Student: The target is an acyl carrier protein from Alphaproteobacteria: MTDGEALYNITSIVRDQLDDEAIVLDMDTVATSVEGWDSLSHVRIMIAVEEEFGVKFRTSEIAGLKNVGDLVRLVKNRD

The starting nanobody, numbered sequentially along its chain, is: QVQLQESGGGSVQPGGSLTLSCAASGYDFILVNSGWFRQAPGKENEGVAAIIVFNGRTTYADSVKGRFTISRDNAKDTVYLRMNSLKPEDTAIYYCASLVYLRELREFRDYWGQGTQVTVSS

The predicted pose of the binder on its target:
């Protein structure tokens, strides 16, 4: 899986969870810059990513993400 | 089930310091937000401090600003309240409360600790 493939899937998840098909994400996007991305929706997004990629995050991993690129790397590095 | 366990309460002289801890434990949960509340005898429950776990943003009651600091250790699912310059008016039972996400239930739930006594007297 490439960064672009993971980013595409994550973007689809975020659009669905925030009900906003106009959202565009790149590797440097921070959650606070995206309208509707708050503490509750953050958890919903992370759970949806877990389900899509077959991974399970700890609280420290969920709280430690600085940007979308960190999330892409987190899902790609799961073996 | 999730359990919140407070610790760090006790007696101290005016001007003293204490640090309260609130450790969340249980199965398959995500800590979302946490806060500290207090209740003095004969008074209503009062919010003291709160923290959003994912971004670290904090809020404080005016009565404690500059004296109390809420912080977190996400690796331990633990939230702290560092209390400096304590006054007799700070005497109360302090409760932690947390919003968590329970994966098995797919629900957000609120939990409260049992409380820890803080007494400030000469």
């Amino acid at each position: 899986m490439t960064d672009g493939e993971a980013l595409y899937n994550i973007t689809s998840i975020v659009r669905d969870q925030l009900d906003d098909e106009a959202i565009v994400l790149d590797m440097d996007t921070v959650a606070t810059s995206v309208e509707g991305w708050d503490s509750l929706s953050h958890v919903r997004i992370m759970i949806a990513v877990e389900e899509e990629f077959g991974v399970k995050f700890r609280t420290s991993e969920i709280a430690g993400l600085k940007n979308v690129g960190d999330l892409v790397r987190l899902v790609k590095n799961r073996d | 089930q999730v359990q919140l366990q407070e610790s760090g309460g006790g007696s101290v002289q005016p001007g003293g310091s204490l640090t309260l801890s609130c450790a969340a434990s249980g199965y398959d949960f995500i800590l979302v937000n946490s806060g500290w509340f207090r209740q003095a005898p004969g008074k209503e429950n009062e919010g003291v401090a709160a923290i959003i776990v994912f971004n670290g943003r904090t809020t404080y009651a005016d009565s404690v600003k500059g004296r109390f600091t809420i912080s977190r250790d996400n690796a331990k699912d633990t939230v702290y309240l560092r209390m400096n310059s304590l006054k007799p008016e700070d005497t109360a039972i302090y409760y932690c409360a947390s919003l968590v996400y329970l994966r098995e239930l797919r629900e957000f739930r609120d939990y409260w600790g049992q409380g820890t006594q803080v007494t400030v007297s000469s």

Tutor: All structures and effects here come from prediction, with no binding measured.

Student: What do V32S in CDR1, F54L in CDR2 and Y101D in CDR3 do together?

Tutor: They are predicted to diminish binding greatly. Originally, V32 rests against the target's S39 and V43, F54 against D38, S39 and H42, and Y101 against V43 and I47. The mutant has no reliable pose. Polar replacements may suit those greasy valine and isoleucine side chains poorly, but no single substitution can be blamed yet.

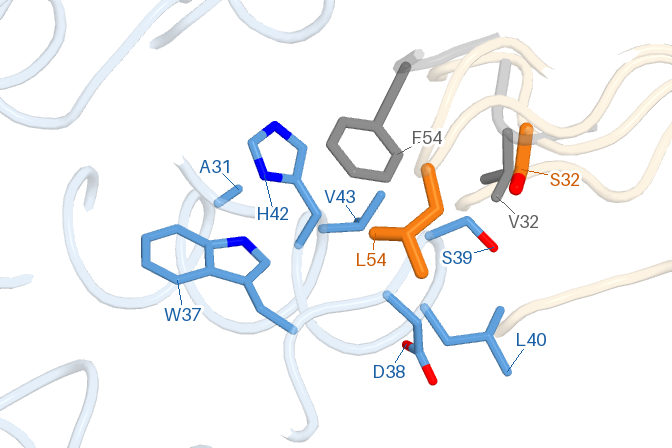
F54L and V32S overlaid on the earlier pose near S39, H42 and V43, with old side chains gray, new ones orange and target residues blue. In every panel, a dashed line is a polar contact in that particular model; the text counts only contacts that most of the models share.

Student: How about V53H and F54Y in CDR2, with R106K in CDR3?

Tutor: The predicted effect is neutral. Y54 keeps the phenylalanine's contacts, and H53, like the valine, only grazes the target's A63. K106 loses arginine's salt bridge to the target's E51, so that bridge may be dispensable. The starting sequence remains the working design.

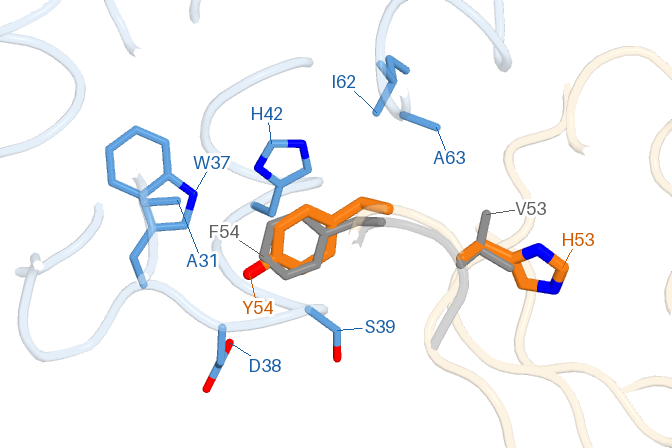
F54Y and V53H near the target's D38, S39, H42 and A63.

Student: And I52L in CDR2?

Tutor: It is computed to make no real difference, and is not kept. Both isomers merely brush the target's S39. The binder's F54 gains contact with A31 and W37, without evident benefit.

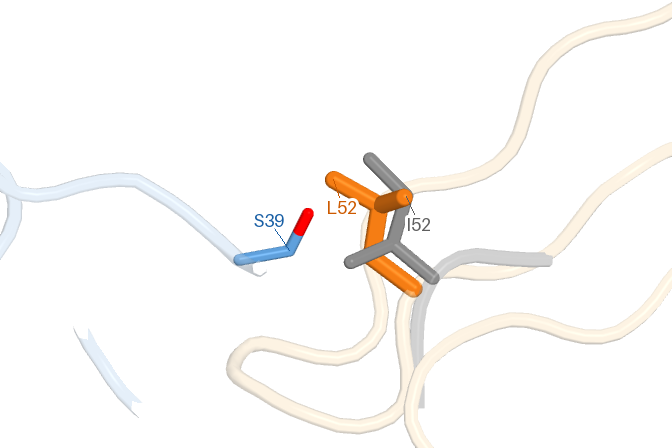
I52L beside the target's S39.

Student: What about D28Y and I30D in CDR1, with Y101D?

Tutor: That combination is computed to be strongly unfavorable. It removes D28's salt bridge to the target's K56 and puts charges where I30 meets I47 and I62 and where Y101 meets V43 and I47. No dependable pose emerges, perhaps because carboxylates are costly to bury against hydrocarbon.

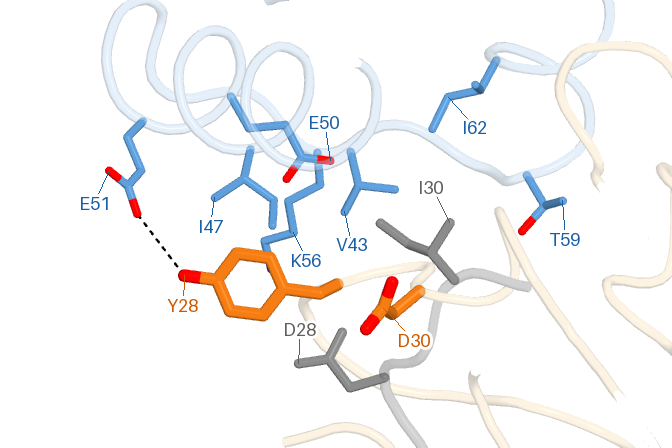
I30D and D28Y near the target's I47, K56 and I62.

Student: What happens with I52E, V53I and R106K?

Tutor: The predicted effect is positive, and this mutant becomes the working design. Where isoleucine hardly reached the target's S39, E52 forms a hydrogen bond, a natural pairing of carboxylate and hydroxyl. I53 only skims A63, and K106 has no stable partner. The new bond is a plausible cause, though the three substitutions are not separated.

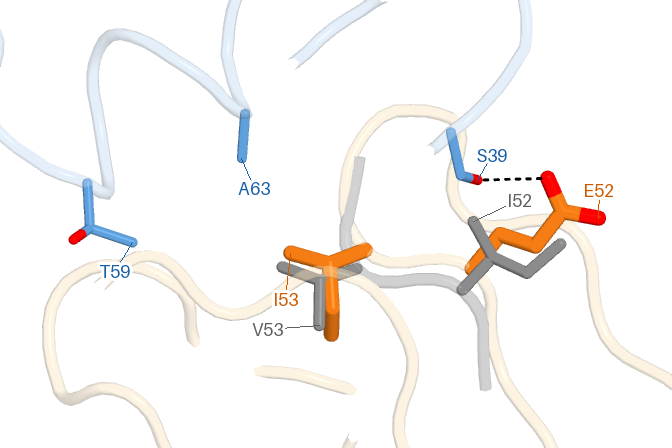
V53I and I52E near the target's S39, T59 and A63.

Student: Next, V32K?

Tutor: It is predicted to diminish binding sharply. Valine sits against the target's S39 and V43. Lysine leaves V43, touches L40 and hydrogen-bonds to S39, while the binder's E52 loses its own bond to that serine. A long, charged chain seems to disrupt a spot suited to something compact.

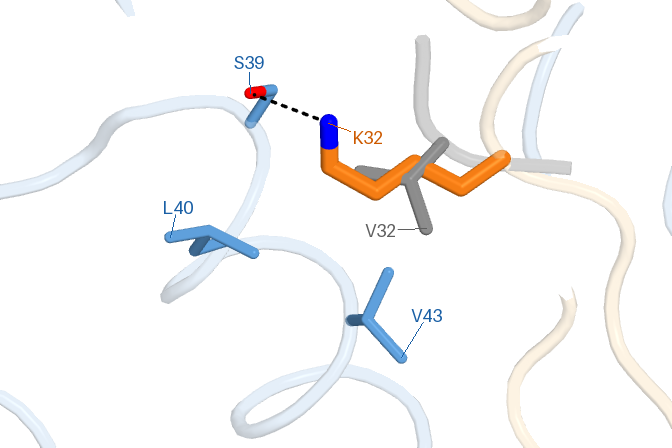
V32K among the target's S39, L40 and V43.

Student: What of F54L with R103W and F108Q in CDR3?

Tutor: The predicted effect is strongly negative, with no trustworthy pose. R103 normally lies along the target's I47 and K56, forms a salt bridge with E50 and hydrogen-bonds to the F57 backbone. Tryptophan cannot supply that charge, and glutamine is a polar stand-in for F108 against L40 and V43. Either could matter, and F54L's share is unresolved.

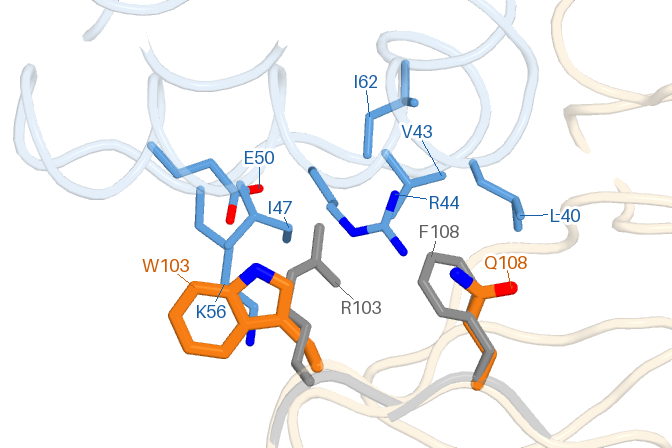
R103W and F108Q overlaid on the earlier pose near the target's L40, V43, I47 and E50.

Student: Does L99M in CDR3 change anything?

Tutor: Predicted binding is essentially unchanged, so the working design keeps leucine. Flexible methionine settles against the target's L40, which leucine only brushes, but closer contact brings no apparent gain.

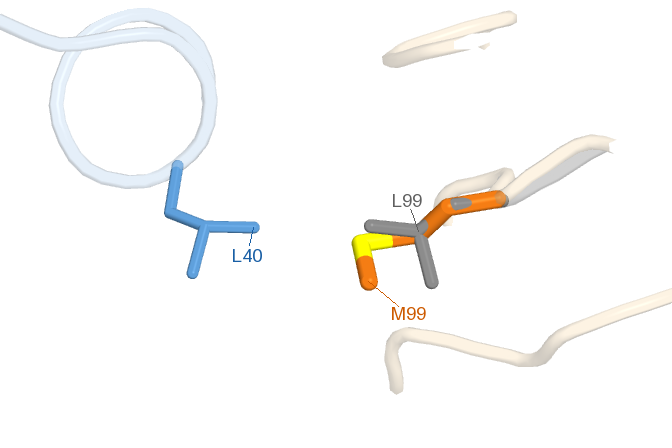
L99M beside the target's L40.

Student: How does the mutant with N33G in CDR1, L99N and Y101T fare?

Tutor: It is computed to be highly unfavorable. G33 loses asparagine's hydrogen bond to the target's S39, and N99 loses the light touch on L40. T101 still meets V43 and I47, though with less surface to offer than a ring. The binder's I30, V32 and F54 also shift contacts, so the damage may be spread across the loops.

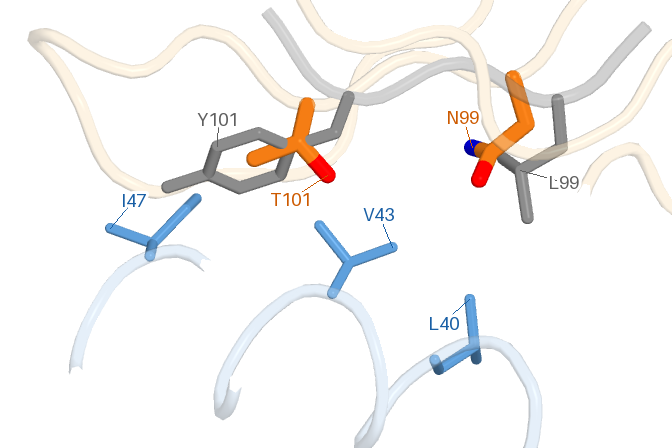
Y101T and L99N near the target's L40, V43 and I47.

Student: And F108V alone?

Tutor: The predicted effect is negative. Phenylalanine covers L40 and V43 on a target helix, whereas valine scarcely reaches L40. Being hydrophobic is apparently not enough here without the reach of a large side chain.

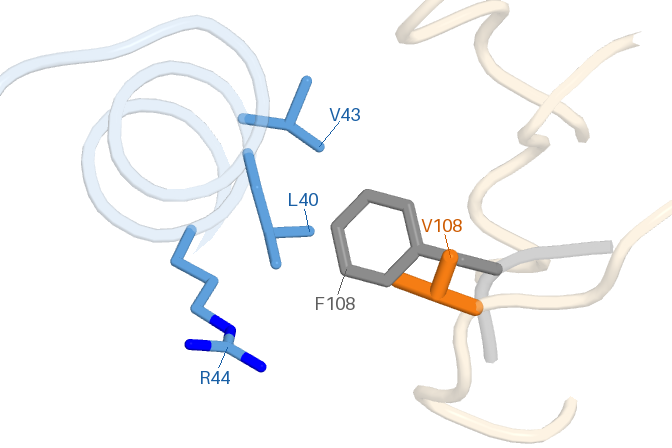
F108V near the target's L40, V43 and R44.

Student: What does F54S do?

Tutor: It is predicted to diminish binding. The ring spans the target's T32, D38, S39 and H42, but serine retains only H42. The binder's E52 also loses its hydrogen bond to S39, suggesting that bulk at 54 helps hold the loop in place.

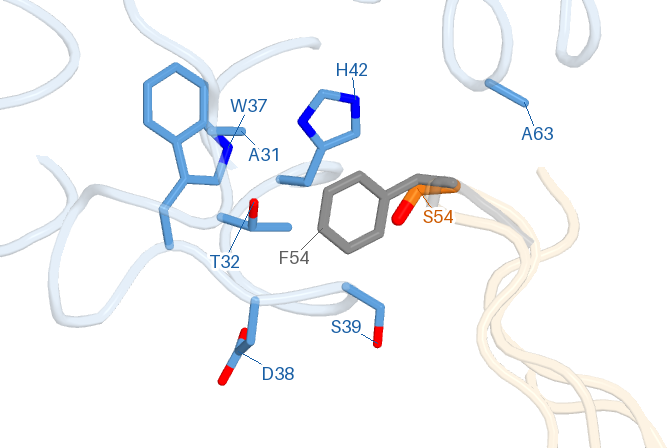
F54S near the target's T32, D38, S39 and H42.

Student: What about Y101D by itself?

Tutor: This is computed to be very unfavorable. Replacing the ring on the target's V43 and I47 with a carboxylate leaves no credible pose, probably because the charge would lose its water without gaining a partner. That could suffice to explain both earlier mutants containing Y101D, so they say little about their other substitutions.

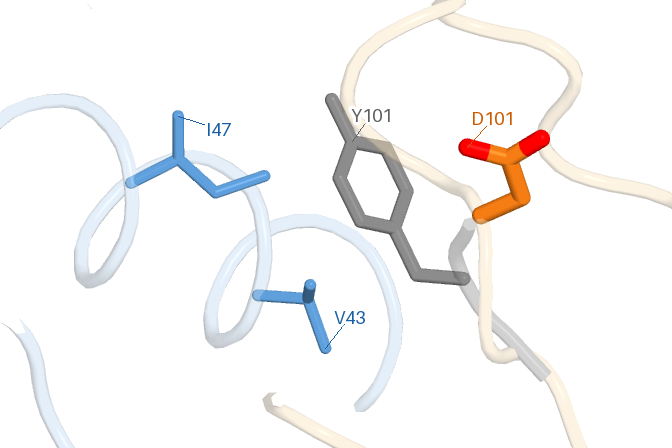
Y101D beside the target's V43 and I47.

Student: And N55R in CDR2 with R103G and F108P?

Tutor: Together they are predicted to diminish binding severely, and the pose becomes uncertain. N55 only grazes the target's T32, but glycine strips away R103's bridge to E50, and proline removes F108's ring from L40 and V43. Both may also reshape CDR3, one loosening the backbone and the other constraining it. Their individual costs are unknown.

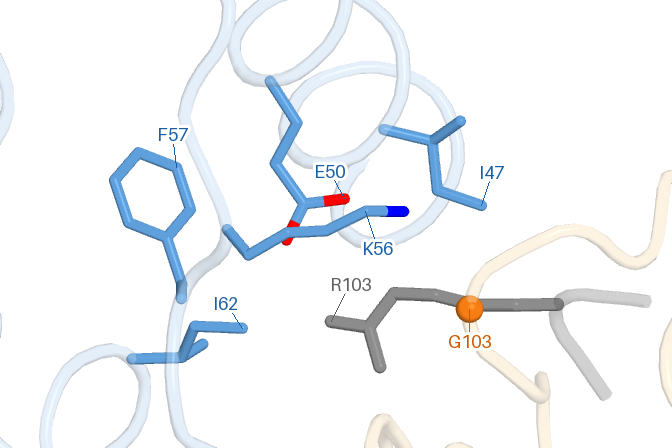
R103G near the target's I47, E50, K56 and F57.

Student: What is the outcome for Y101F?

Tutor: It is predicted to boost binding, and joins the working design. The ring stays on the target's V43 and I47, and shedding the hydroxyl probably suits that nonpolar patch. Elsewhere, the binder's I53 now presses against I62 and A63, and F54 reaches A31, while I30 leaves V43, so some benefit may be indirect.

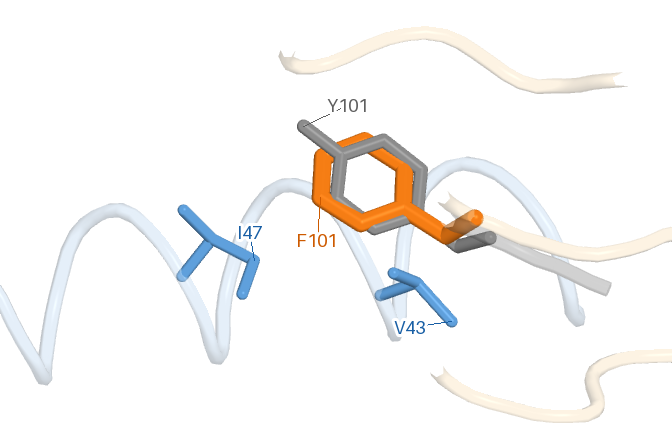
Y101F beside the target's V43 and I47.

Student: And F54L on its own?

Tutor: It is computed to be favorable, and is carried forward. Leucine gives up the target's A31 and W37 but keeps T32, D38, S39 and H42, and its backbone now hydrogen-bonds to S39. It may provide the bulk serine lacks while letting the loop sit better than a ring does. The earlier mutants containing F54L probably suffered from their other substitutions, although their backgrounds differ too.

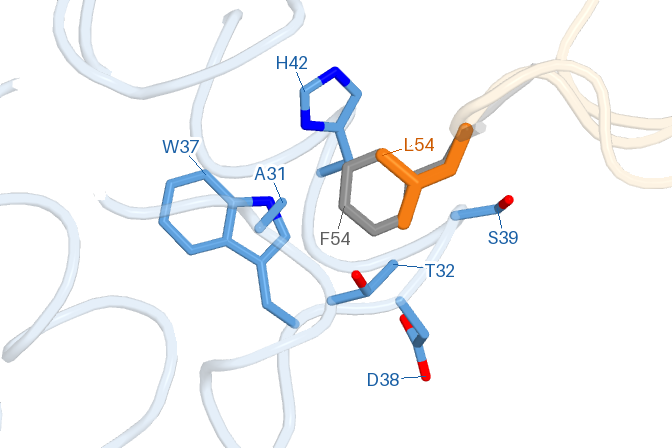
F54L near the target's T32, D38, S39 and H42.

Student: How about V32Y?

Tutor: The predicted effect is heavily negative. Valine fits against the target's S39 and V43, while tyrosine yields no convincing pose. As with lysine, the larger side chain probably lacks room.

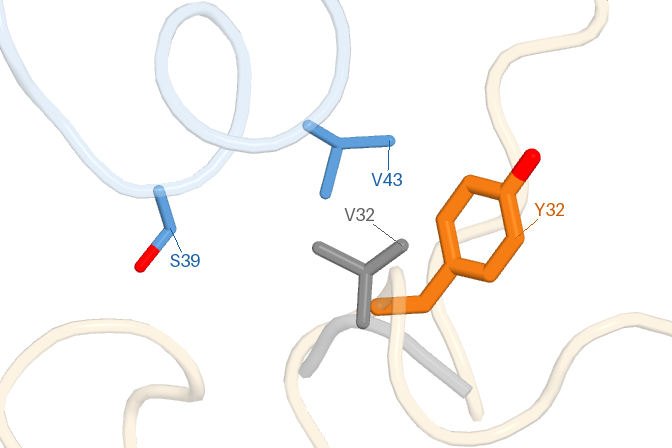
V32Y overlaid on the earlier pose near the target's S39 and V43.

Student: Which design is best overall?

Tutor: The working design with I52E, V53I, F54L, Y101F and R106K has a confident predicted interface and is computed to be far more favorable than the start. Its sequence is: QVQLQESGGGSVQPGGSLTLSCAASGYDFILVNSGWFRQAPGKENEGVAAIEILNGRTTYADSVKGRFTISRDNAKDTVYLRMNSLKPEDTAIYYCASLVFLRELKEFRDYWGQGTQVTVSS

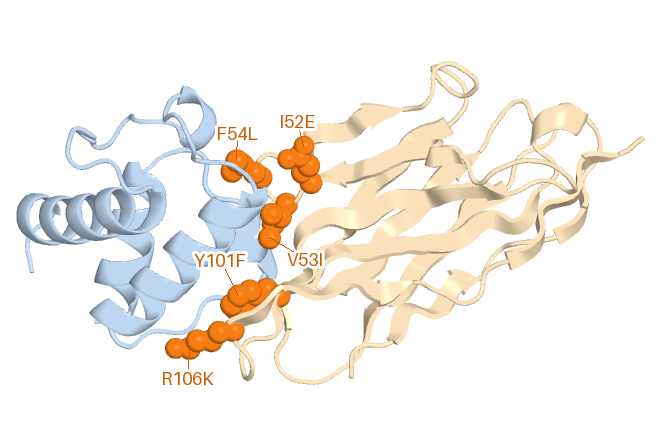
The final complex, with the target pale blue, the binder pale orange and side chains that differ from the start as orange spheres.

Student: So what does this target want from a binder?

Tutor: The predictions favor nonpolar cover for the target's helical L40, V43 and I47, with phenylalanine at binder positions 101 and 108 and compact valine at 32. Around the target's S39, they favor leucine at 54 and, less certainly, a hydrogen-bonding glutamate at 52. The binder's I30 and I53 cover the target's I62.

Salt bridges join the binder's D28, R103 and K106 to the target's K56, E50 and E51. None is tested in isolation, and the K106 bridge appears in the final model but not when lysine is first introduced, so it looks the least dependable.

The predictions argue against aspartate at 101, long or bulky residues at 32, and small ones at 54 or 108.